# Mutations in a minibinder against a putative nitroreductase, worked through one at a time

The target is a putative NAD(P)H nitroreductase from Pontibacillus.

Target sequence: MELREAILNRRSIRSFKKEEVDVTTIEELLEIARYAPNHKMTQPWRFVLLDRQDQAPLQHLIKSKKALKKGKPVPEQEPLSDDAPSHMLAVIIDVNEKEKVYRDDYGAVSSLIQNFSLLAWEKGIGVVWKTPGFMQDEEMKQLLEVSEHEELVGLLHIGYPAVVPKMKEREPLQSKLRHGLTRDTQ

Starting binder sequence: GMTEEEVIKKAEELIEKLKSYGYPKELARLIFRGAAKKAIRRAERNGEDAEELLKKLEEEKKKL

Predicted starting complex, target first:
């Protein structure tokens, strides 16, 4: 698959087939994806790979946080949906006290995630980068063993696509691109 | 570093918090396990008795 084709055709996948992605494939993709550009080579990322058995309590916590936010009782744990991902990947970043370093590090991790997503797409594997509104809450961090000097960047859902959504068009480049600096033209 | 007594006090506070929110036992115990592992790793880095701390944290977990 050509790089241009992967970039244009990749979709965020939210519905997955039951067939599991081989863990060694995910590891191979991460091995390559970590070659993202990284200012000062801080390599500020780490990962927790979650299979379907690991997903049940995590999904339960997410639903519980949503219910508590709405003033509702914590629900019972439900079985995973038939279209649940093969795996989830918790992406974790070191939090540097220097804001500039943290921002550069976040850019590096985001580049890694995009590398991973494109490499996965080339192999017929779908990914979505989820960022639940409470992913920095103490219970989420405790469940995933995220330390006080770290934070979650997101939860990647990984699996073979069951549904591939249509491409969404982008705004014209011209509305977002300006050439040069201000000039006095007559 | 936190003393063992301070760690156990924090563990008790976490248990009360998890109960007050109404988390089911199994979910609450998984959250507690994550917090306990963090405390154990800190004790190991500080050269403290991590085995004794683990035993005490396992006893606290039974309160969930």
């Amino acid at each position: 698959m050509e790089l241009r084709e992967a970039i244009l055709n990749r979709r965020s996948i939210r519905s997955f087939k039951k067939e599991e992605v081989d863990v060694t494939t995910i590891e191979e993709l991460l091995e390559i994806a970590r070659y993202a550009p990284n200012h000062k080579m801080t390599q500020p990322w780490r990962f927790v790979l979650l299979d379907r058995q690991d997903q049940a309590p995590l999904q339960h916590l997410i639903k519980s946080k949503k219910a508590l936010k709405k003033g509702k009782p914590v629900p019972e744990q439900e079985p995973l949906s038939d279209d649940a991902p093969s795996h989830m990947l918790a992406v974790i970043i070191d939090v540097n006290e220097k804001e500039k370093v943290y921002r550069d590090d976040y850019g590096a991790v985001s580049s890694l995630i995009q590398n991973f997503s494109l490499l996965a797409w080339e192999k017929g594997i779908g990914v979505v980068w989820k960022t639940p509104g409470f992913m920095q809450d103490e219970e989420m961090k405790q469940l995933l063993e995220v330390s006080e000097h770290e934070e979650l960047v997101g939860l990647l859902h990984i699996g073979y696509p069951a549904v591939v959504p249509k491409m969404k068009e982008r705004e014209p480049l011209q509305s977002k691109l300006r050439h040069g600096l201000t000039r006095d033209t007559q | 570093g936190m003393t063992e007594e301070e760690v156990i006090k924090k563990a008790e506070e976490l248990i009360e918090k998890l109960k007050s929110y109404g988390y089911p036992k199994e979910l609450a115990r998984l959250i507690f396990r994550g917090a306990a592992k963090k405390a154990i790793r800190r004790a190991e880095r500080n050269g403290e008795d991590a085995e004794e701390l683990l035993k005490k944290l396992e006893e606290e977990k039974k309160k969930l």

Every structure and every effect on binding described here was computed by a structural model; they are plausible predictions that nobody has verified at the bench.

## Leu27→Tyr

In comparison to the parent sequence, the binder carrying Leu27→Tyr was predicted to show a loss of affinity for the target. The parent stayed as it was.

Residue 27 lies in the binder's second helix. The mutation exchanged a compact, purely greasy side chain for a larger aromatic one with a polar hydroxyl. The model could not settle on how either version docked, so there were no dependable contacts to compare. The loss was plain, but its cause was not visible.

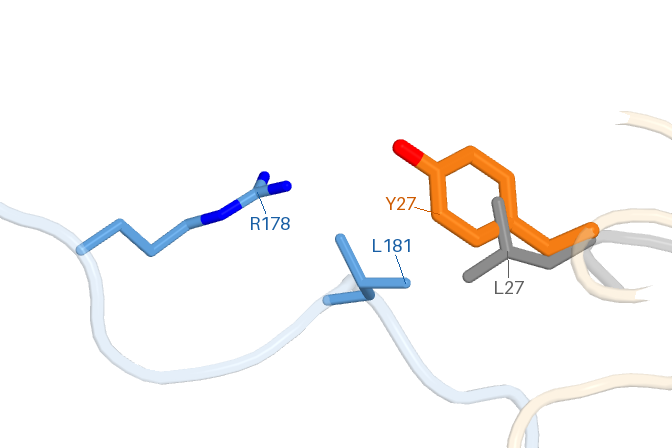
Close-up of Leu27→Tyr, with the old binder laid onto the new pose: old side chain gray, new one orange, and target residues Arg178 and Leu181 blue. Here and below, any dashes link polar atoms that lie close in one sampled model; the text follows the consensus of the predictions, so the two can differ.

## Arg29→Asn

The Arg29→Asn variant was predicted to bind the target about as tightly as the parent sequence, and it was not carried forward.

Arg29 is also in the binder's second helix. Asparagine is shorter and uncharged, so this mutation removed a positive charge and most of the side chain's reach. With no reliable docked arrangement before or after, it was impossible to say whether residue 29 faced the target at all. The result showed only that the model was indifferent to this swap in this parent.

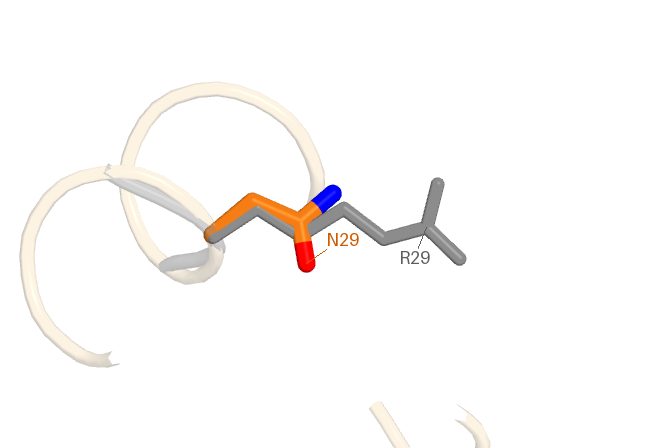
Close-up of Arg29→Asn, where no target residue is close enough to be drawn.

## Arg42→Phe

The predicted binding call for Arg42→Phe against the target was no change. The parent sequence was kept.

Position 42 sits further along the second helix of the binder. Here a long, positively charged side chain gave way to a flat aromatic one, a drastic change in character. Even so, the model still had no trustworthy placement for the binder, so neither residue could be assigned a partner on the target. The contacts offered no explanation for the flat result.

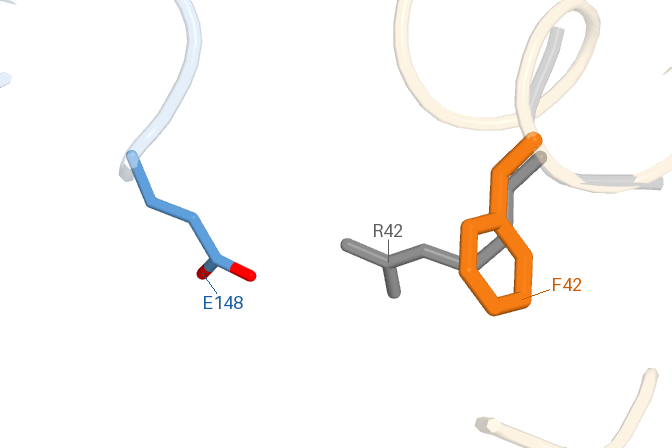
Close-up of Arg42→Phe, with target residue Glu148 drawn.

## Lys17→Leu + Tyr21→Glu + Lys37→Glu

For Lys17→Leu + Tyr21→Glu + Lys37→Glu, the model expected binding to fall. The variant was dropped.

Two of these mutations were in the binder's first helix (17 and 21) and one in its second (37). Together they removed two positive charges and added two negative ones, a large shift for a small protein. The docking remained unresolved on both sides of the comparison, so no contact could be said to have been lost. Because the three mutations came together, none of them could be singled out as the cause.

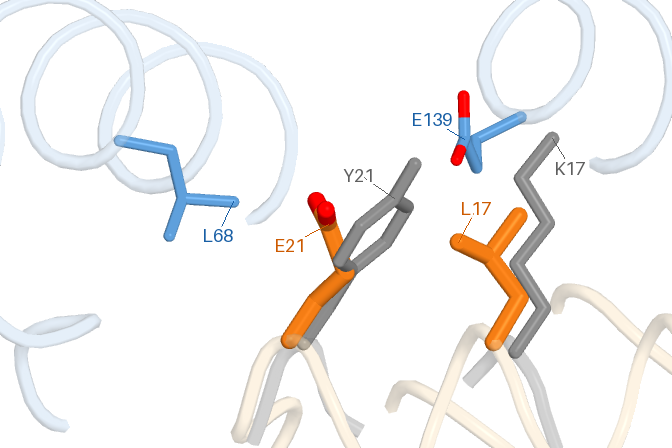
Close-up of Tyr21→Glu and Lys17→Leu, with target residues Leu68 and Glu139 drawn.

## Lys38→Gln

In comparison to the parent sequence, the binder carrying Lys38→Gln was predicted to show a gain in affinity for the target. It became the new parent.

Residue 38 is in the binder's second helix. With lysine there, the model had no dependable docked arrangement. With glutamine, it had one: the Gln38 side chain formed a hydrogen bond to the backbone of the target's Glu145 and lay against target residues Glu145 and Ser147. These belong to a loop on the target. A likely reason for the gain is that glutamine, polar but uncharged, is well suited to hydrogen bonding with exposed backbone.

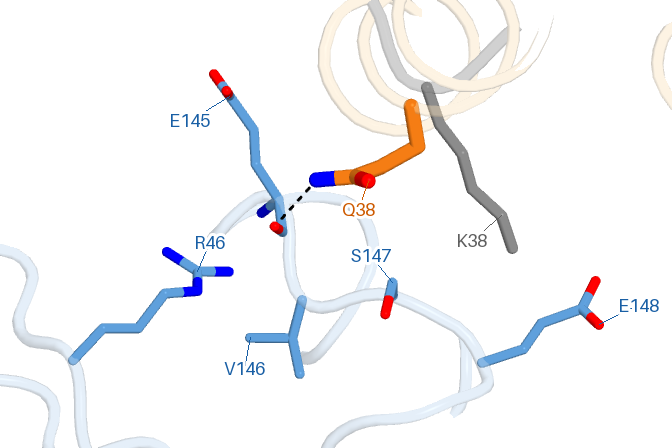
Close-up of Lys38→Gln, with target residues Arg46, Glu145, Val146, Ser147 and Glu148 drawn.

## Leu30→Tyr

The Leu30→Tyr variant was predicted to bind the target about as tightly as the parent sequence, so the parent was retained.

Leu30, in the binder's second helix, rested on the target's Pro57. Tyrosine kept that contact and reached the target's Leu143 as well. Elsewhere, however, the binder's Lys37 lost its salt bridge with the target's Glu145. The extra aromatic contact and the missing charge pair may have offset each other, which would fit a result with no clear movement either way.

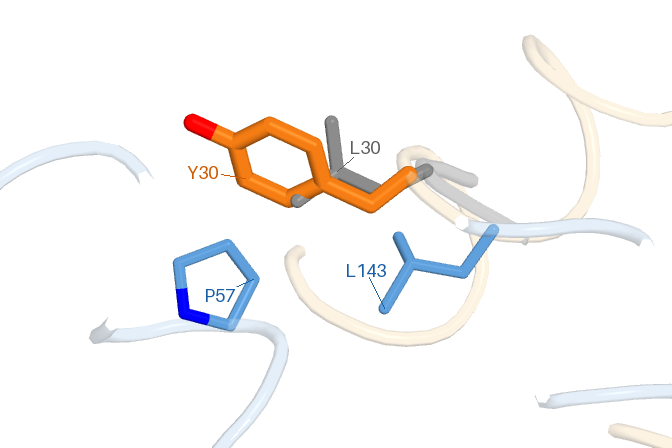
Close-up of Leu30→Tyr, with target residues Pro57 and Leu143 drawn.

## Lys17→Met

The predicted binding call for Lys17→Met against the target was a loss. The mutation was not kept.

In the parent, Lys17 on the binder's first helix made salt bridges with two acidic target residues, Glu138 and Glu139. Methionine is of similar length but carries no charge, so it could only lie against Glu139. The binder's Tyr23 also lost its contacts with the target's Leu68 and Glu139, and the binder's Ile31 lost its contact with Leu61. Giving up a positive charge beside two glutamates probably contributed to the loss.

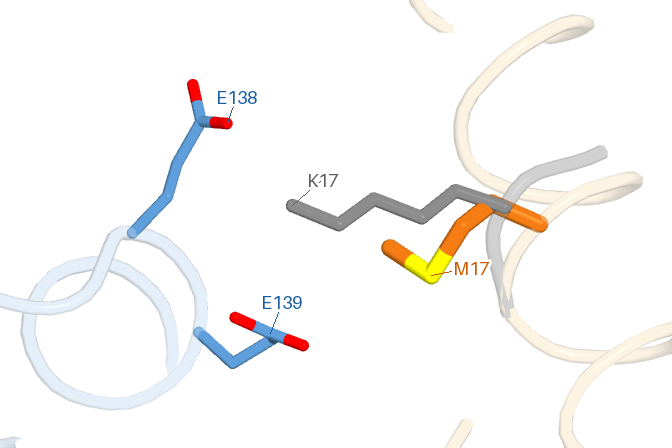
Close-up of Lys17→Met, with target residues Glu138 and Glu139 drawn.

## Tyr21→Lys

For Tyr21→Lys, the model expected binding to rise. This variant became the new parent.

Tyr21, on the binder's first helix, had lain against the target's Leu68. Lysine kept that contact and added a salt bridge with the target's Glu139. There were costs: the new lysine sat near the target's Lys65, a like charge, and the binder's Lys17 lost its own salt bridge with Glu139. The binder's Ile31 meanwhile picked up a contact with the target's Leu143. The likeliest benefit was the pairing of opposite charges at Glu139, which apparently outweighed the crowding with Lys65.

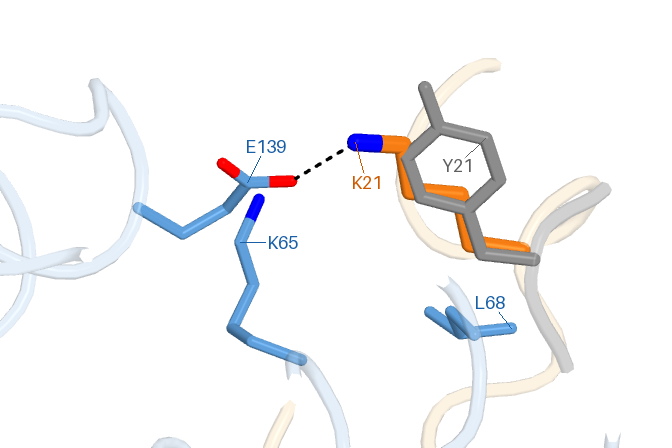
Close-up of Tyr21→Lys, with target residues Lys65, Leu68 and Glu139 drawn.

## Ala35→Arg

In comparison to the parent sequence, the binder carrying Ala35→Arg was predicted to show a large loss of affinity for the target. The parent was unchanged.

Ala35, in the binder's second helix, touched the target's Gln142. On paper the arginine did more: it kept that contact, formed a salt bridge with the target's Glu138, and its backbone hydrogen-bonded to Gln142. Around it, the binder's Leu14 lost its contact with Gln142, and the Gln38 side chain moved its hydrogen bond from the backbone of Glu145 to that of Val146. These modest rearrangements do not account for so large a drop. A longer list of contacts did not mean better predicted binding.

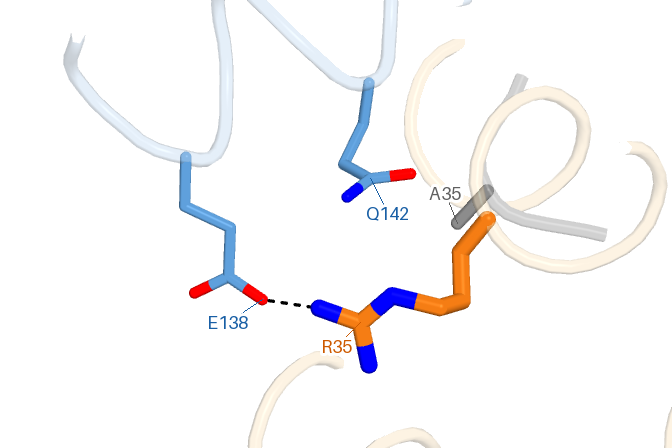
Close-up of Ala35→Arg, with target residues Glu138 and Gln142 drawn.

## Glu12→Lys + Ala35→Phe + Lys37→Arg

The Glu12→Lys + Ala35→Phe + Lys37→Arg variant was predicted to bind the target more tightly than the parent sequence, and all three mutations were carried forward.

Residue 12, on the binder's first helix, had no lasting contact with the target before or after. In the second helix, Phe35 lay against the target's Gln142, as alanine had, and its backbone gained a hydrogen bond to that residue. Arg37 preserved lysine's salt bridge with the target's Glu145. Nearby, the binder's Gln38 now hydrogen-bonded to Gln142 and to the backbone of Ser147, and Lys17 regained its salt bridge with Glu139. Leu14 and Ile31 of the binder lost their contacts with Gln142, and Ile31 also lost Leu143. The larger surface of phenylalanine may have helped, but the three mutations were never separated.

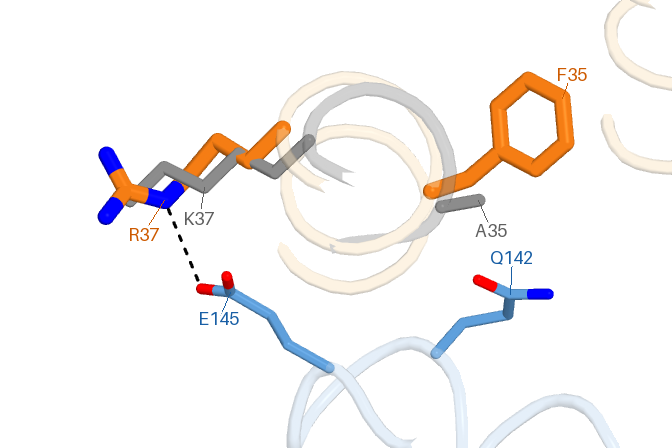
Close-up of Lys37→Arg and Ala35→Phe, with target residues Gln142 and Glu145 drawn.

## Ile31→Arg

The predicted binding call for Ile31→Arg against the target was a loss, and a large one. The mutation was discarded.

Ile31, in the binder's second helix, lay against the target's Leu61 and Glu139. With arginine in its place, the model no longer found a docked arrangement it could trust, so there were no new contacts to weigh. The probable reason is polarity: a long, charged side chain replaced a greasy one that had sat next to a leucine.

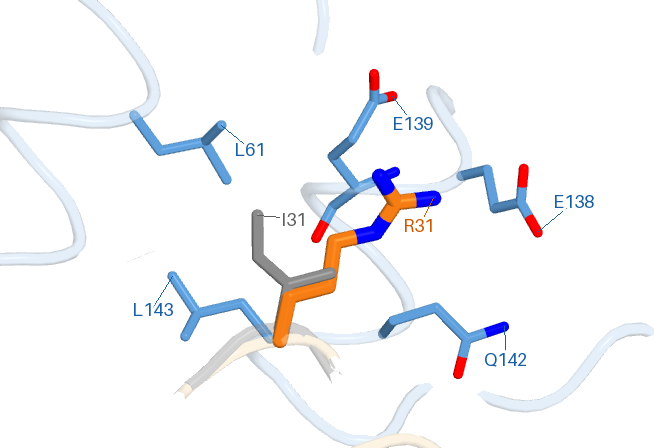
Close-up of Ile31→Arg, with the variant laid onto the earlier design's pose and target residues Leu61, Glu138, Glu139, Gln142 and Leu143 drawn.

## Lys17→Met, in the newer parent

For Lys17→Met in this background, the model expected binding to rise. The mutation was carried forward.

The local exchange was the same as before: the binder's Lys17 gave up salt bridges with the target's Glu138 and Glu139, and Met17 lay against Glu139. This time the binder's Tyr23 kept its place, and Ile31 gained a contact with the target's Leu143. The parent now had Lys21 paired with Glu139, so the charge at position 17 may have become less necessary. That remains an inference, since positions 12, 35 and 37 had changed as well.

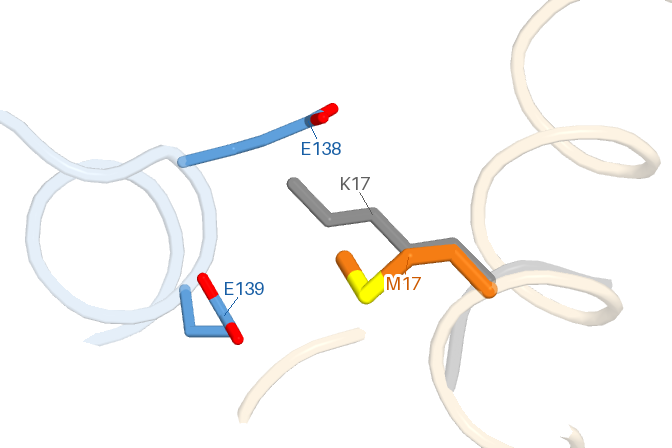
Close-up of Lys17→Met in the newer parent, with target residues Glu138 and Glu139 drawn.

## Arg29→Glu

In comparison to the parent sequence, the binder carrying Arg29→Glu was predicted to show a gain in affinity for the target. It became the new parent.

This mutation reversed the charge at position 29 of the binder's second helix. Neither arginine nor glutamate had a lasting contact with the target, and no other contact changed. The interface therefore does not explain the gain. An effect within the binder itself is possible, but nothing here demonstrates one.

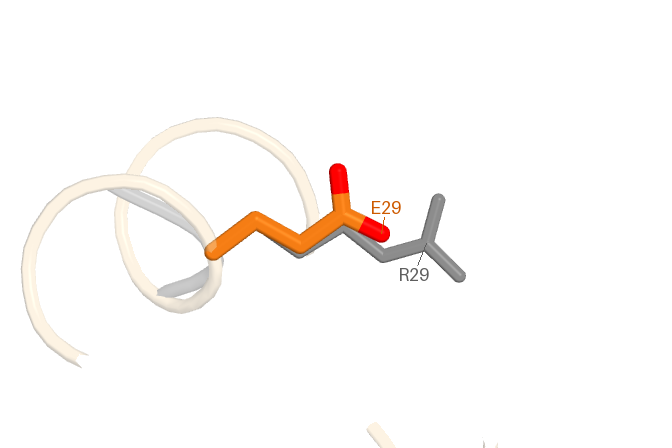
Close-up of Arg29→Glu, where no target residue is close enough to be drawn.

## Leu27→Glu

The Leu27→Glu variant was predicted to bind the target far less tightly than the parent sequence, and it was rejected.

By now the parent had a dependable arrangement, in which the binder's Leu27 lay against Pro57, His60 and Leu61 of a target helix. Glutamate left the model without a trustworthy docked position. The likely cause is the placement of a negative charge where a greasy side chain had been resting on a largely nonpolar patch.

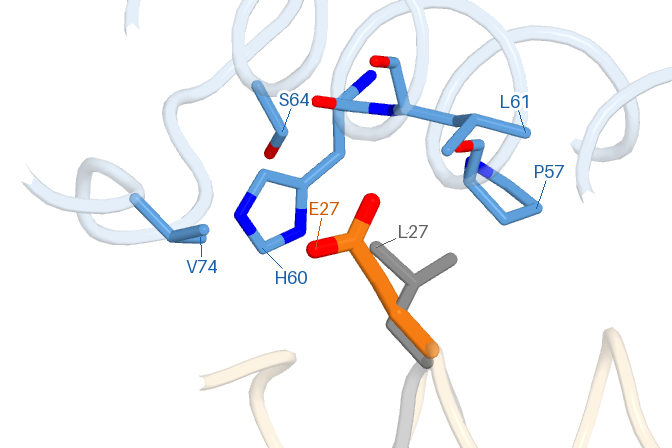
Close-up of Leu27→Glu, with the variant laid onto the earlier design's pose and target residues Pro57, His60, Leu61, Ser64 and Val74 drawn.

## Leu27→Ile

The predicted binding call for Leu27→Ile against the target was a large loss. Leucine stayed.

Isoleucine has the same size and greasiness as leucine but branches closer to the backbone. At position 27 of the binder it still touched the target's His60 and Leu61 but lost Pro57. The binder's Lys21 lost Leu68, and Tyr23 exchanged Val74 for Lys65, while Ile31 gained Gln142. Since polarity had not changed, the side chain's shape is the probable reason, though the size of the drop seems greater than these shifts alone would suggest.

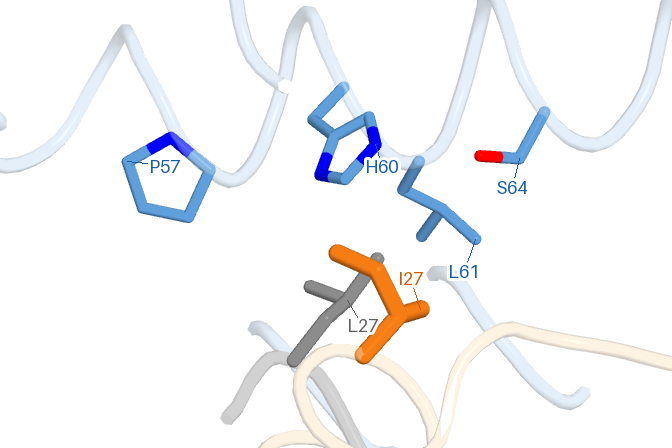
Close-up of Leu27→Ile, with target residues Pro57, His60, Leu61 and Ser64 drawn.

## Met17→Ala

For Met17→Ala, the model expected binding to fall sharply. The parent was kept.

Met17, on the binder's first helix, lay against the target's Glu139. Alanine had no lasting contact with the target, and the binder's Tyr23 lost its contact with Val74. The simplest inference is size: alanine is too short to cover the surface that methionine had covered.

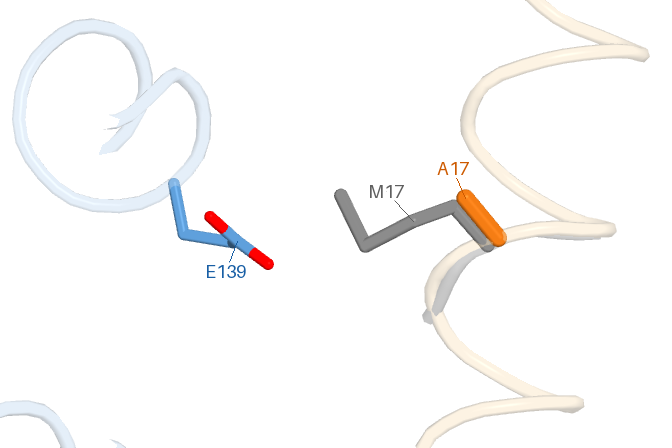
Close-up of Met17→Ala, with target residue Glu139 drawn.

## Gln38→Met

In comparison to the parent sequence, the binder carrying Gln38→Met was predicted to show a loss of affinity for the target, so glutamine was retained.

The Gln38 side chain, in the binder's second helix, had hydrogen-bonded to the target's Gln142 and to the backbone of Ser147 while lying against Glu145. Methionine touched more of the target, namely Gln142, Glu145, Val146 and Ser147, but made neither hydrogen bond. The binder's Ile31 also gained a contact with Gln142. Losing polar partners probably mattered more than the added greasy contact.

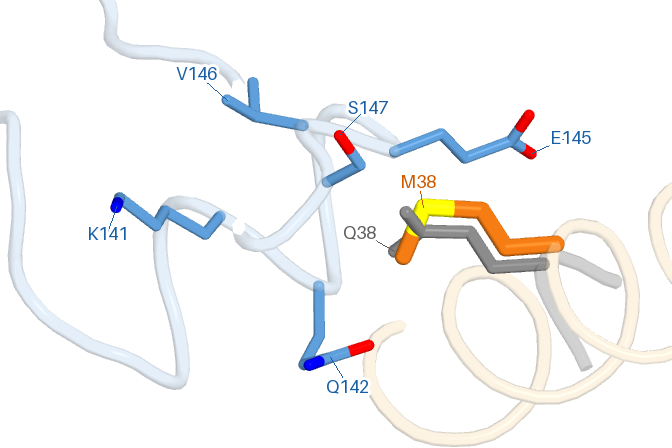
Close-up of Gln38→Met, with target residues Lys141, Gln142, Glu145, Val146 and Ser147 drawn.

## The best design

The overall best was the parent that emerged from Arg29→Glu. It carried Glu12→Lys, Lys17→Met, Tyr21→Lys, Arg29→Glu, Ala35→Phe, Lys37→Arg and Lys38→Gln, and was predicted to bind far better than the starting binder.

Final binder sequence: GMTEEEVIKKAKELIEMLKSKGYPKELAELIFRGFARQAIRRAERNGEDAEELLKKLEEEKKKL

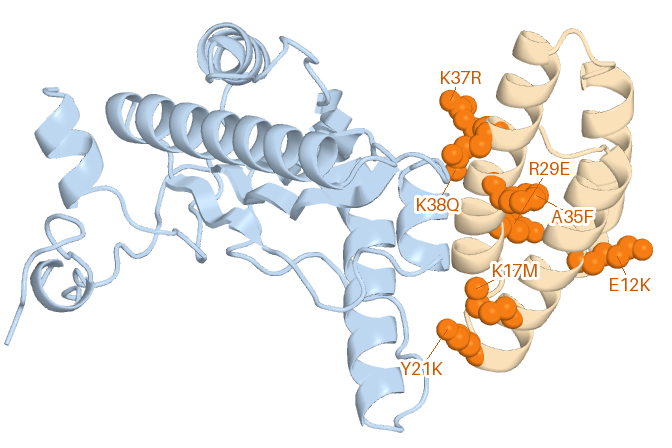
The whole final complex, with the target pale blue, the binder pale orange, and the side chains that differ from the start shown as orange spheres.

## What this target wants from a binder

The predictions favored a greasy center with polar and charged contacts around it. At binder position 27, leucine suited the patch formed by the target's Pro57, His60 and Leu61; tyrosine, isoleucine and glutamate all ranked lower. Position 31 favored isoleucine over arginine, beside Leu61 and Glu139. Position 30 was more tolerant, with leucine and tyrosine about equal.

Near the target's Glu138 and Glu139, the predictions favored lysine at position 21. Position 17 depended on its surroundings: lysine was preferred early and methionine later, while alanine was a poor replacement for methionine.

Along the target's stretch from Gln142 to Ser147, position 38 favored glutamine, which could hydrogen-bond, over both lysine and methionine. A positive residue at 37 suited Glu145, and phenylalanine at 35 appeared in a successful combination, although neither was tested alone. Arginine at 35 is best avoided despite its apparent salt bridge. Glutamate at 29 was favored over arginine for reasons the contacts do not reveal.

The broader advice is to keep charge out of the greasy center, supply hydrogen bonds where the target offers backbone, and retest a mutation when its neighbors change. Counting contacts alone would have misjudged several of these variants.